The site on this putative bacterial pterin-4-alpha-carbinolamine dehydratase poses a mixed chemical problem. Its helices present both charges and uncharged polar groups, while its loops offer valines and exposed backbone. A binder has to cover the greasy parts and still give polar groups partners to replace the water they lose.

The target sequence is: MSNTPEGWQQRDNALHREFDFADFSAAFAFMTRVAMLAERHGHHPDWSNSWNRVRISLCSHDAGGVVTQRDIDLAHDISALLDAAS

The starting nanobody is: QVQLQESGGGLEQPGGSLRLSCATSGVPVSSLDHGWYRQAPGKQRELVATFTSRGRTYYADFVEGRFTISRDNAKNTVYLQMNGLRPEDTAVYYCHAYRNRYGAPRGSDYWGQGTQVTVSS

Co-folded model of the target and the binder:
Amino acid sequence: MSNTPEGWQQRDNALHREFDFADFSAAFAFMTRVAMLAERHGHHPDWSNSWNRVRISLCSHDAGGVVTQRDIDLAHDISALLDAAS
Amino acid sequence: QVQLQESGGGLEQPGGSLRLSCATSGVPVSSLDHGWYRQAPGKQRELVATFTSRGRTYYADFVEGRFTISRDNAKNTVYLQMNGLRPEDTAVYYCHAYRNRYGAPRGSDYWGQGTQVTVSS
């Protein structure tokens, strides 16, 4: 039984997660890695950053504003960046 | 050209079962990622389940183990087996497919016209 990717919340037809880092440099490094993943996937997040916090929302606008497998796959790979960093 | 045709909807009683079919034409079903979505009156279309080209599945939390998505390559068809139906499952169910084209910046989304599922109270 597969559910919403661990650490993500599904609401308003999107997957959401917030990330907190030690400082801006760490947050920006994470965003850079997410950007590379997004480009490899051909699928890109709606996101914002404020100092050490990164907010990511995943939704497939080209599919009419719903969560698709593309959002689920990207969410998993984004989360995997945190596991590798540990 | 990829085309999707849903069938199998109908009227059912609570606790009943239905099997939805999504026949795919134009390409092998195994080359696509598929999904089932539903839209109840006054609500947004929402994901029910996915079946990737490589055979991985995902189910929305509200499914609670009641539905199963599957694929039959010989019939070029994806199914949604719906058991334990509830009145809140009443909706139009849409088949979705995504064709990823390597060498291009984006793939393509395809939608069927939908099949009505009604679960009487």

Residues are numbered sequentially along each chain, not by an antibody scheme. All structures and outcomes here are computed, so real binding may differ. Each step makes replacements in the parent, the best design so far.

## Step 1: Y59F/Y98I/R106M

Binder Y59 makes a backbone hydrogen bond with target S2, Y98 rests against target R70, and R106 forms a salt bridge with target D62. Is Y59F/Y98I/R106M predicted to undermine what the parent does well?

Yes, severely, leaving no reliable pose. Losing an aromatic contact and a charge pair together may be responsible.

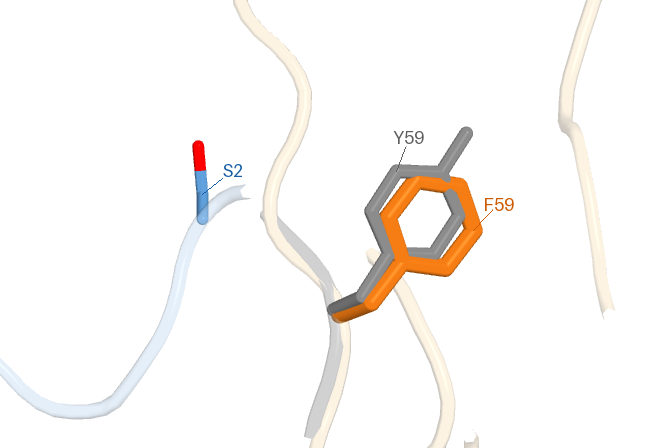
Y59F is overlaid on the parent's pose near target S2, with old side chains gray, new ones orange and target residues blue. Here and below, any dashes link polar atoms that lie close in one sampled model; the text counts only contacts that most of the models share.

## Step 2: T52F/Y98L

Binder T52 lies against target Q69, and Y98 against target R70. Is the target expected to be held less tightly after T52F/Y98L?

Yes, far less tightly, and the binder's placement becomes uncertain. Phenylalanine may crowd Q69, while leucine offers arginine no aromatic face.

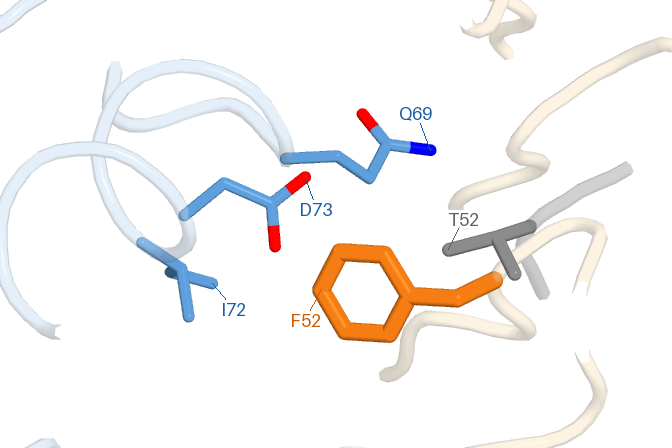
T52F is shown with target Q69, I72 and D73.

## Step 3: Y98F/R106Y/D109L

Binder Y98 and D109 both meet target R70, the latter through a salt bridge. D109 also touches target A63, and R106 pairs with target D62. Does Y98F/R106Y/D109L improve predicted affinity?

No, it is much poorer, with no trustworthy pose. Keeping a ring at 98 apparently cannot offset losing its hydroxyl and two salt bridges.

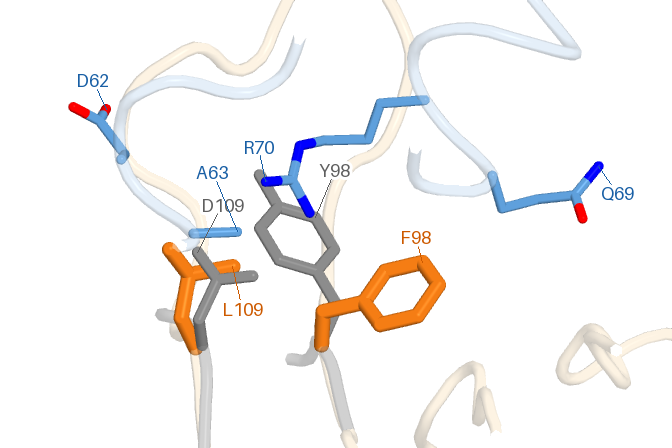
D109L and Y98F are overlaid on the parent's pose near target D62, A63, Q69 and R70.

## Step 4: S31L/P105N

Binder S31 has no steady target contact, and P105 only grazes target G42. Does S31L/P105N undermine the parent's modelled binding?

No, it builds on it, and this becomes the parent. Neither new residue holds the target, although binder D61 now touches target S2. The contacts do not readily explain the gain.

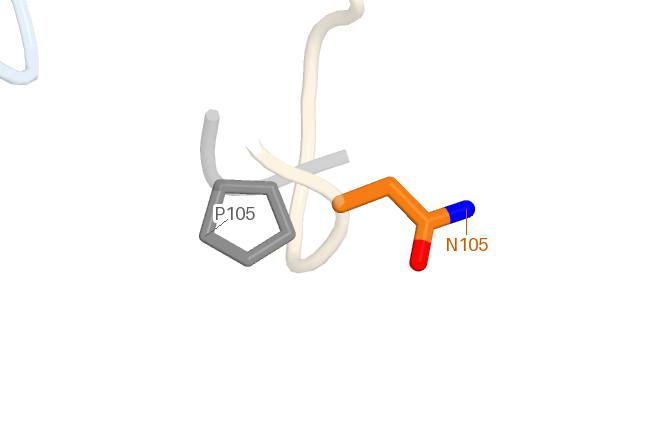
P105N is shown with the old binder overlaid on the new pose and no target residue close enough to draw.

## Step 5: Y59F/Y98K

In this parent, binder Y59 leans on target N3 and Y98 on target R70. Should we expect looser binding after Y59F/Y98K?

Yes, much looser, without a dependable pose. Lysine would put a positive charge beside R70, a plausible cause, though 59 also changes.

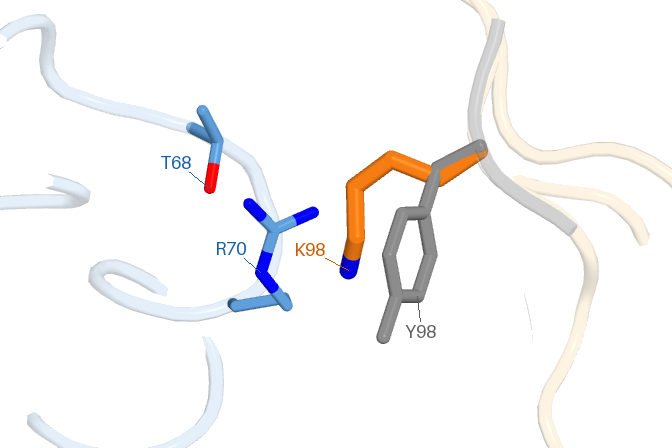
Y98K is overlaid on the parent's pose near target T68 and R70.

## Step 6: R56K/D109W

Binder R56 pairs with target D73. D109 pairs with target R70 and touches A63, but sits near the like-charged target D62. Does R56K/D109W give better computed affinity?

No, far poorer, and no convincing pose emerges. Lysine preserves its position's charge, so suspicion falls on tryptophan, which adds bulk and removes R70's acidic partner.

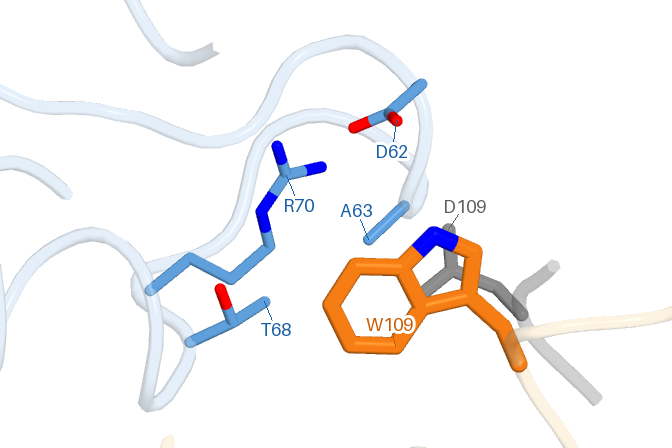
D109W is shown with target D62, A63, T68 and R70.

## Step 7: T52S/Y59R

Binder T52 contacts target Q69, and Y59 contacts target N3. Is T52S/Y59R predicted to undermine the parent's hold?

No, it strengthens it, and both replacements carry forward. S52 still meets Q69, binder D33 joins it there, and R59 bonds backbone to backbone with target S2. Removing threonine's methyl may let Q69 settle closer, but this step cannot separate the two changes.

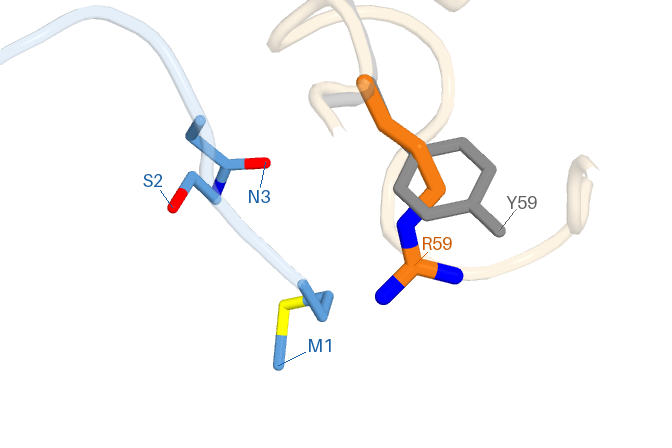
Y59R is shown with target M1, S2 and N3.

## Step 8: T57N/R59H

Binder T57 brushes target S2, whose backbone bonds with that of R59. Is the target predicted to be bound less tightly after T57N/R59H?

No, about equally tightly, so the parent stays. N57 remains peripheral, while H59 keeps the bond and adds contact with target M1. A backbone bond presumably needs no particular side chain.

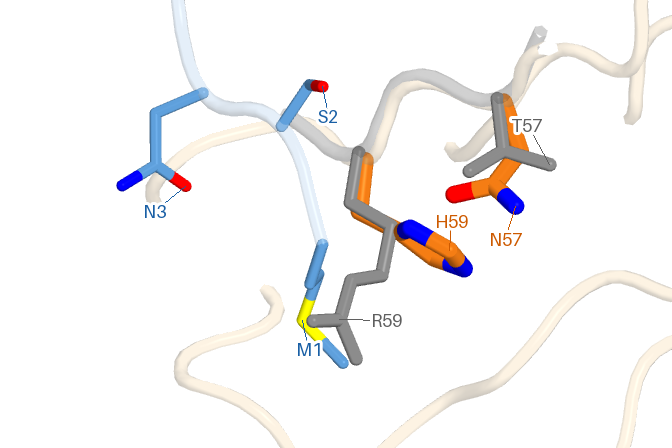
R59H and T57N are shown with target M1, S2 and N3.

## Step 9: Y58R/D109S

Binder Y58 covers target N3, T4 and I72, and hydrogen-bonds to T4 and Q10. D109 engages target A63 and R70. Does Y58R/D109S raise expected affinity?

No, it drops sharply, and the pose is unresolved. Either losing the salt bridge or placing a long cation near hydrophobic I72 could account for this.

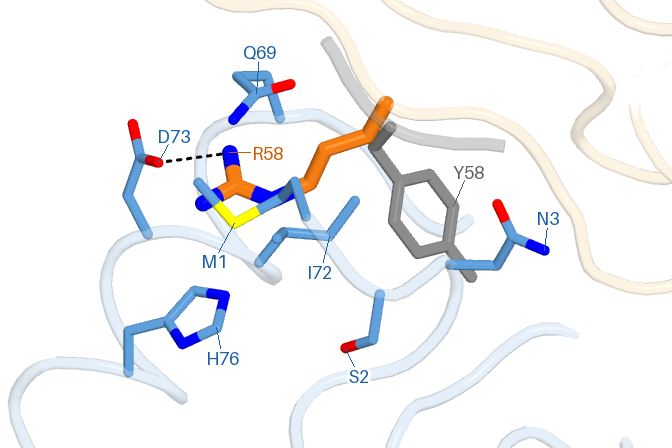
Y58R is shown with target residues including N3, Q69, I72 and D73.

## Step 10: D33Q/R59V

Binder D33 rests on target Q69, and R59 bonds with the backbone of target S2. Does D33Q/R59V undermine the parent's predicted grip?

Yes, badly, with no credible placement. The acid at 33 may matter, or branched valine may disturb the neighboring backbone.

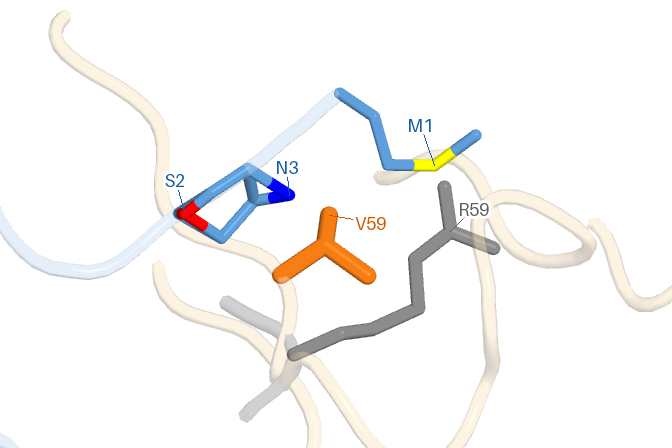
R59V is shown with target M1, S2 and N3.

## Step 11: D33S/S52T/R59Y

Binder D33 and S52 share target Q69, while R59 holds target S2. Will modelled binding loosen after D33S/S52T/R59Y?

Yes, greatly, and no reliable pose remains. This reverses step 7 and removes the acid at 33, so altering both of these Q69 contacts may be costly.

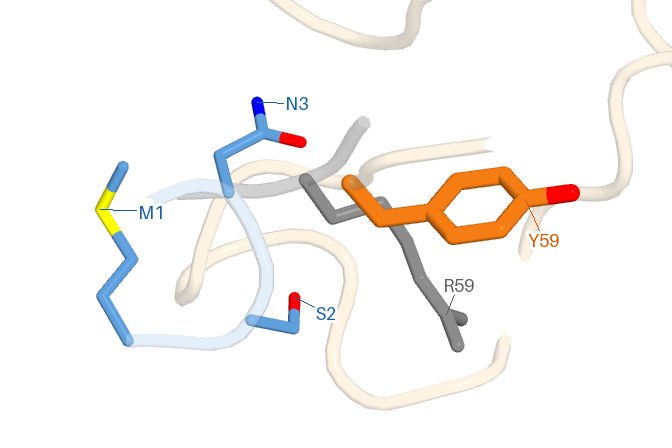
R59Y is shown beside target M1, S2 and N3.

## Step 12: P28T/S52T/R59Y

Binder P28 makes no steady contact, S52 touches target Q69, and R59 bonds with target S2. Does P28T/S52T/R59Y offer better predicted affinity?

No, poorer, though a pose survives. T28 stays off the target, and Y59 keeps the backbone bond while touching target M1. T52 meets Q69, but binder D33 no longer does. The milder decline than in step 11 hints that aspartate at 33 helps even without that contact.

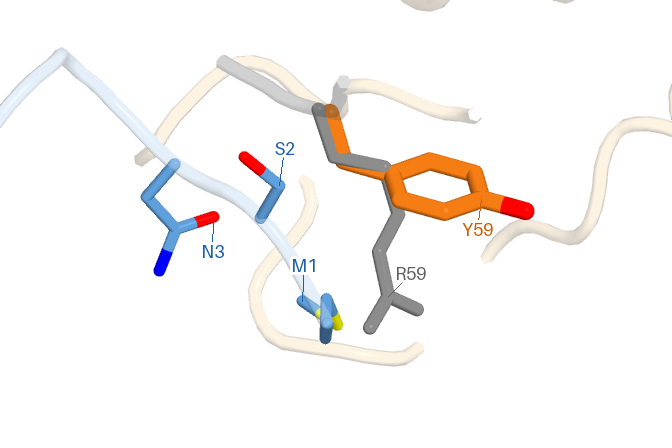
R59Y appears with target M1, S2 and N3.

## Step 13: R56K/R59Y/N100K

Here binder R56 only skims target Q69 and D73, R59 bonds with target S2, and N100 has no steady partner. Is R56K/R59Y/N100K expected to undermine the parent?

No, it keeps pace, and is not adopted. K56, Y59 and K100 lightly touch target Q69, N3 and H41, respectively. Tyrosine seems acceptable at 59, which points toward serine at 52 as the useful half of step 7.

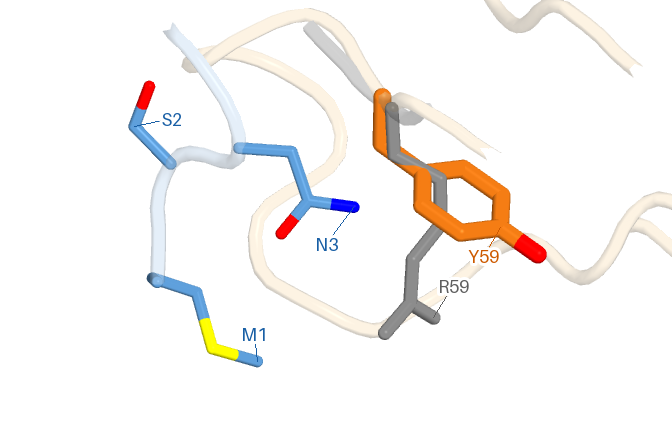
R59Y is drawn near target M1, S2 and N3.

## Step 14: D33E/T57D

Binder D33 contacts target Q69, and T57 grazes target S2. Is the predicted hold weaker after D33E/T57D?

No, about the same, and the parent stands. E33 keeps the Q69 contact, and the backbone of D57 bonds to target N3. Binder R54 gains a salt bridge with target D73, and R56 gains hydrogen bonds to target Q69 and D73. These additions bring no net benefit, perhaps because exposed polar groups are already well served by water.

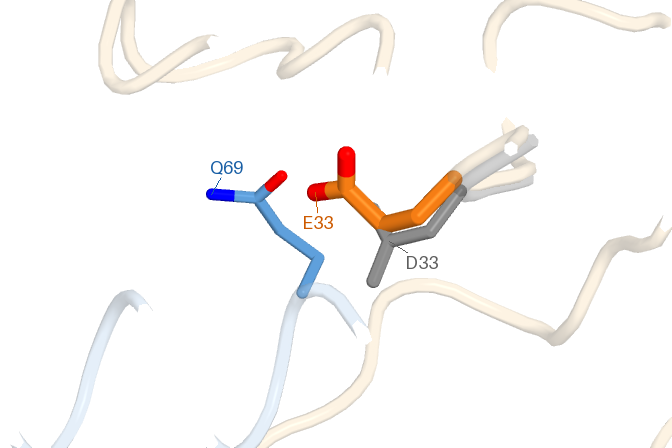
D33E is shown with target Q69.

## Step 15: Y102L/G103F

Neither Y102 nor G103, in the binder's CDR3 loop, touches the target steadily. Does Y102L/G103F yield better modelled affinity?

No, poorer. Neither replacement finds a partner, although binder R106 now packs against target D62. The contacts leave the loss unexplained, but replacing glycine could restrict the loop's shape.

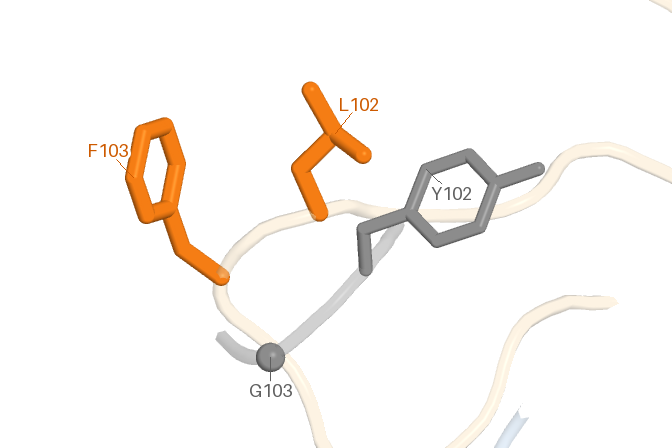
Y102L and G103F are shown with no target residue close enough to draw.

## Step 16: Y58R/Y98W

Binder Y58 engages target N3, T4, Q10 and I72, while Y98 lies on target R70. Would Y58R/Y98W undermine the computed interaction?

Yes, heavily, leaving the pose in doubt. Tryptophan may fit poorly beside R70 despite being aromatic, but Y58R also featured in the loss at step 9.

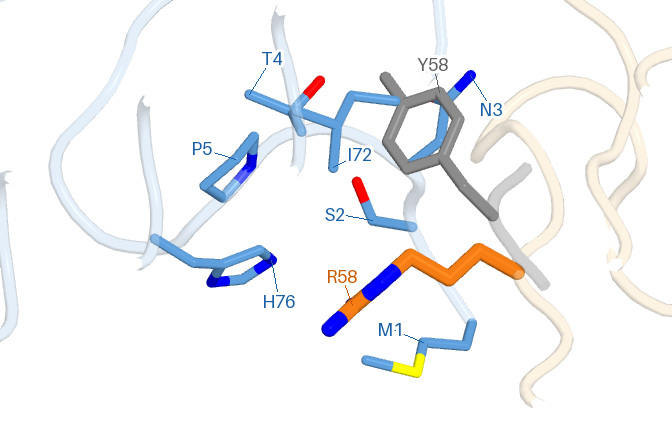
Y58R is shown with target residues including N3, T4, P5 and I72.

## Step 17: Y58Q/R59L/H96E

Binder Y58 has those same partners, R59 bonds with target S2, and H96 brushes target A63 and T68. Is weaker binding predicted after Y58Q/R59L/H96E?

Yes, far weaker, with no settled pose. One possibility is that glutamate at 96 brings unwelcome charge near the target's D62 region, but any of the three could contribute.

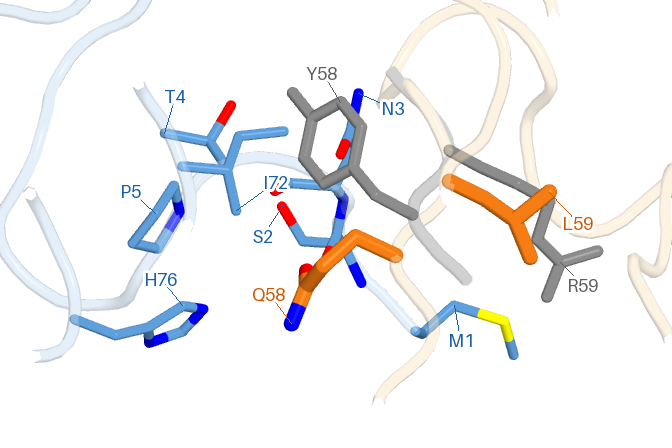
Y58Q and R59L are shown with target residues including M1, S2, N3 and I72.

## Step 18: S30T/Y58G/N100K

Binder S30 and N100 lack steady contacts, whereas Y58 touches target N3, T4, Q10 and I72. Does S30T/Y58G/N100K give better predicted affinity than the parent has?

Yes, much better, and it becomes the parent. T30 makes no steady contact, G58 merely brushes target M1 and N3, and K100 hydrogen-bonds to the backbone of target H41. Binder L47 now packs against target N3, and T50 switches its hydrogen bond from target Q69 to N3.

Removing the side chain at 58 may open room for the target's N-terminus, which arginine and glutamine would not. N100K brought no gain in step 13's combination, but no single replacement is isolated here.

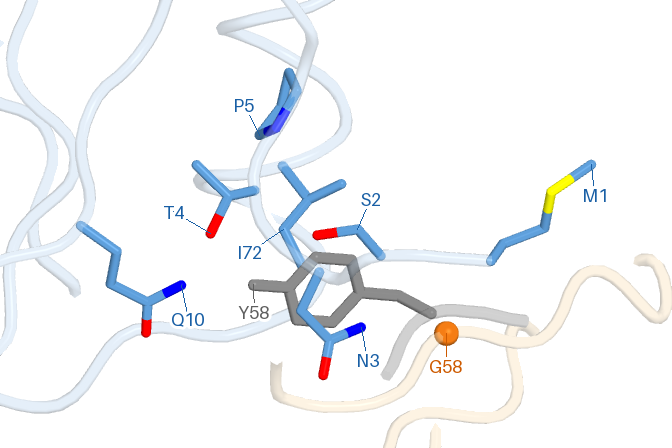
Y58G is shown with target residues including M1, N3, T4, Q10 and I72.

## Step 19: R59Y/N105G

The backbone of binder R59 now bonds with target M1 and N3, while N105 has no steady contact. Is R59Y/N105G predicted to undermine this arrangement?

No, it holds level, and the parent is kept. Y59 makes the same bonds, and G105 just reaches target G42. Again, the backbone at 59 seems to do the work.

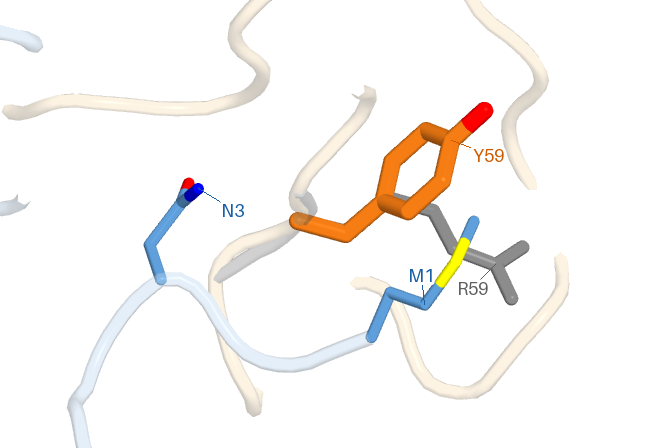
R59Y is shown with target M1 and N3.

## What the predictions favor

The best design comes from step 18 and carries S30T/S31L/T52S/Y58G/Y59R/N100K/P105N. It has a confidently modelled interface and is predicted to bind far better than the starting nanobody.

Its sequence is: QVQLQESGGGLEQPGGSLRLSCATSGVPVTLLDHGWYRQAPGKQRELVATFSSRGRTGRADFVEGRFTISRDNAKNTVYLQMNGLRPEDTAVYYCHAYRKRYGANRGSDYWGQGTQVTVSS

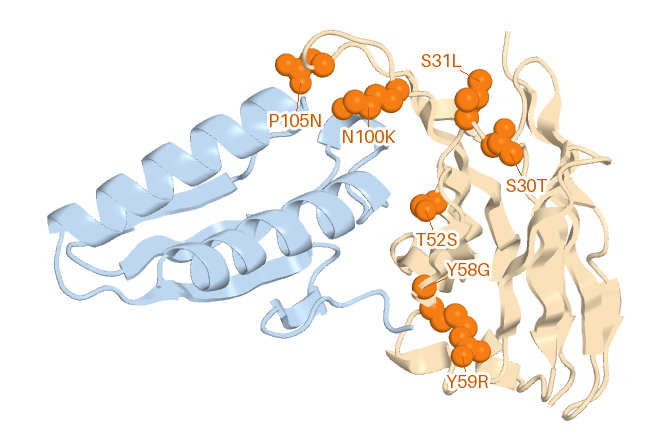
The final complex shows the target in pale blue, the binder in pale orange and side chains changed from the start as orange spheres.

The predictions favor keeping binder Y98 and D109 as aromatic and acidic partners for target R70. Every variant altering either fares far worse, though always alongside other replacements. Binder Y37, R45, L47 and W111, none of them varied, cover the target's V66 and V67.

Near target Q69, the favored combination is a small serine at binder 52 and an acid at 33, despite nearby target D73, which pairs with binder R56. At the target's N-terminus, glycine at binder 58 appears to make room for hydrogen bonds from T50 and the backbone of 59 and 60. Position 59 accepts arginine, histidine or tyrosine, and lysine at 100 reaches the backbone of target H41.

The predictions argue against stripping R70 of its partners, enlarging 52, removing the charge at 33, or adding the hydrophobic pair at 102 and 103. They also caution against judging a residue by its contacts alone, since the largest gain comes with the removal of a well-connected tyrosine.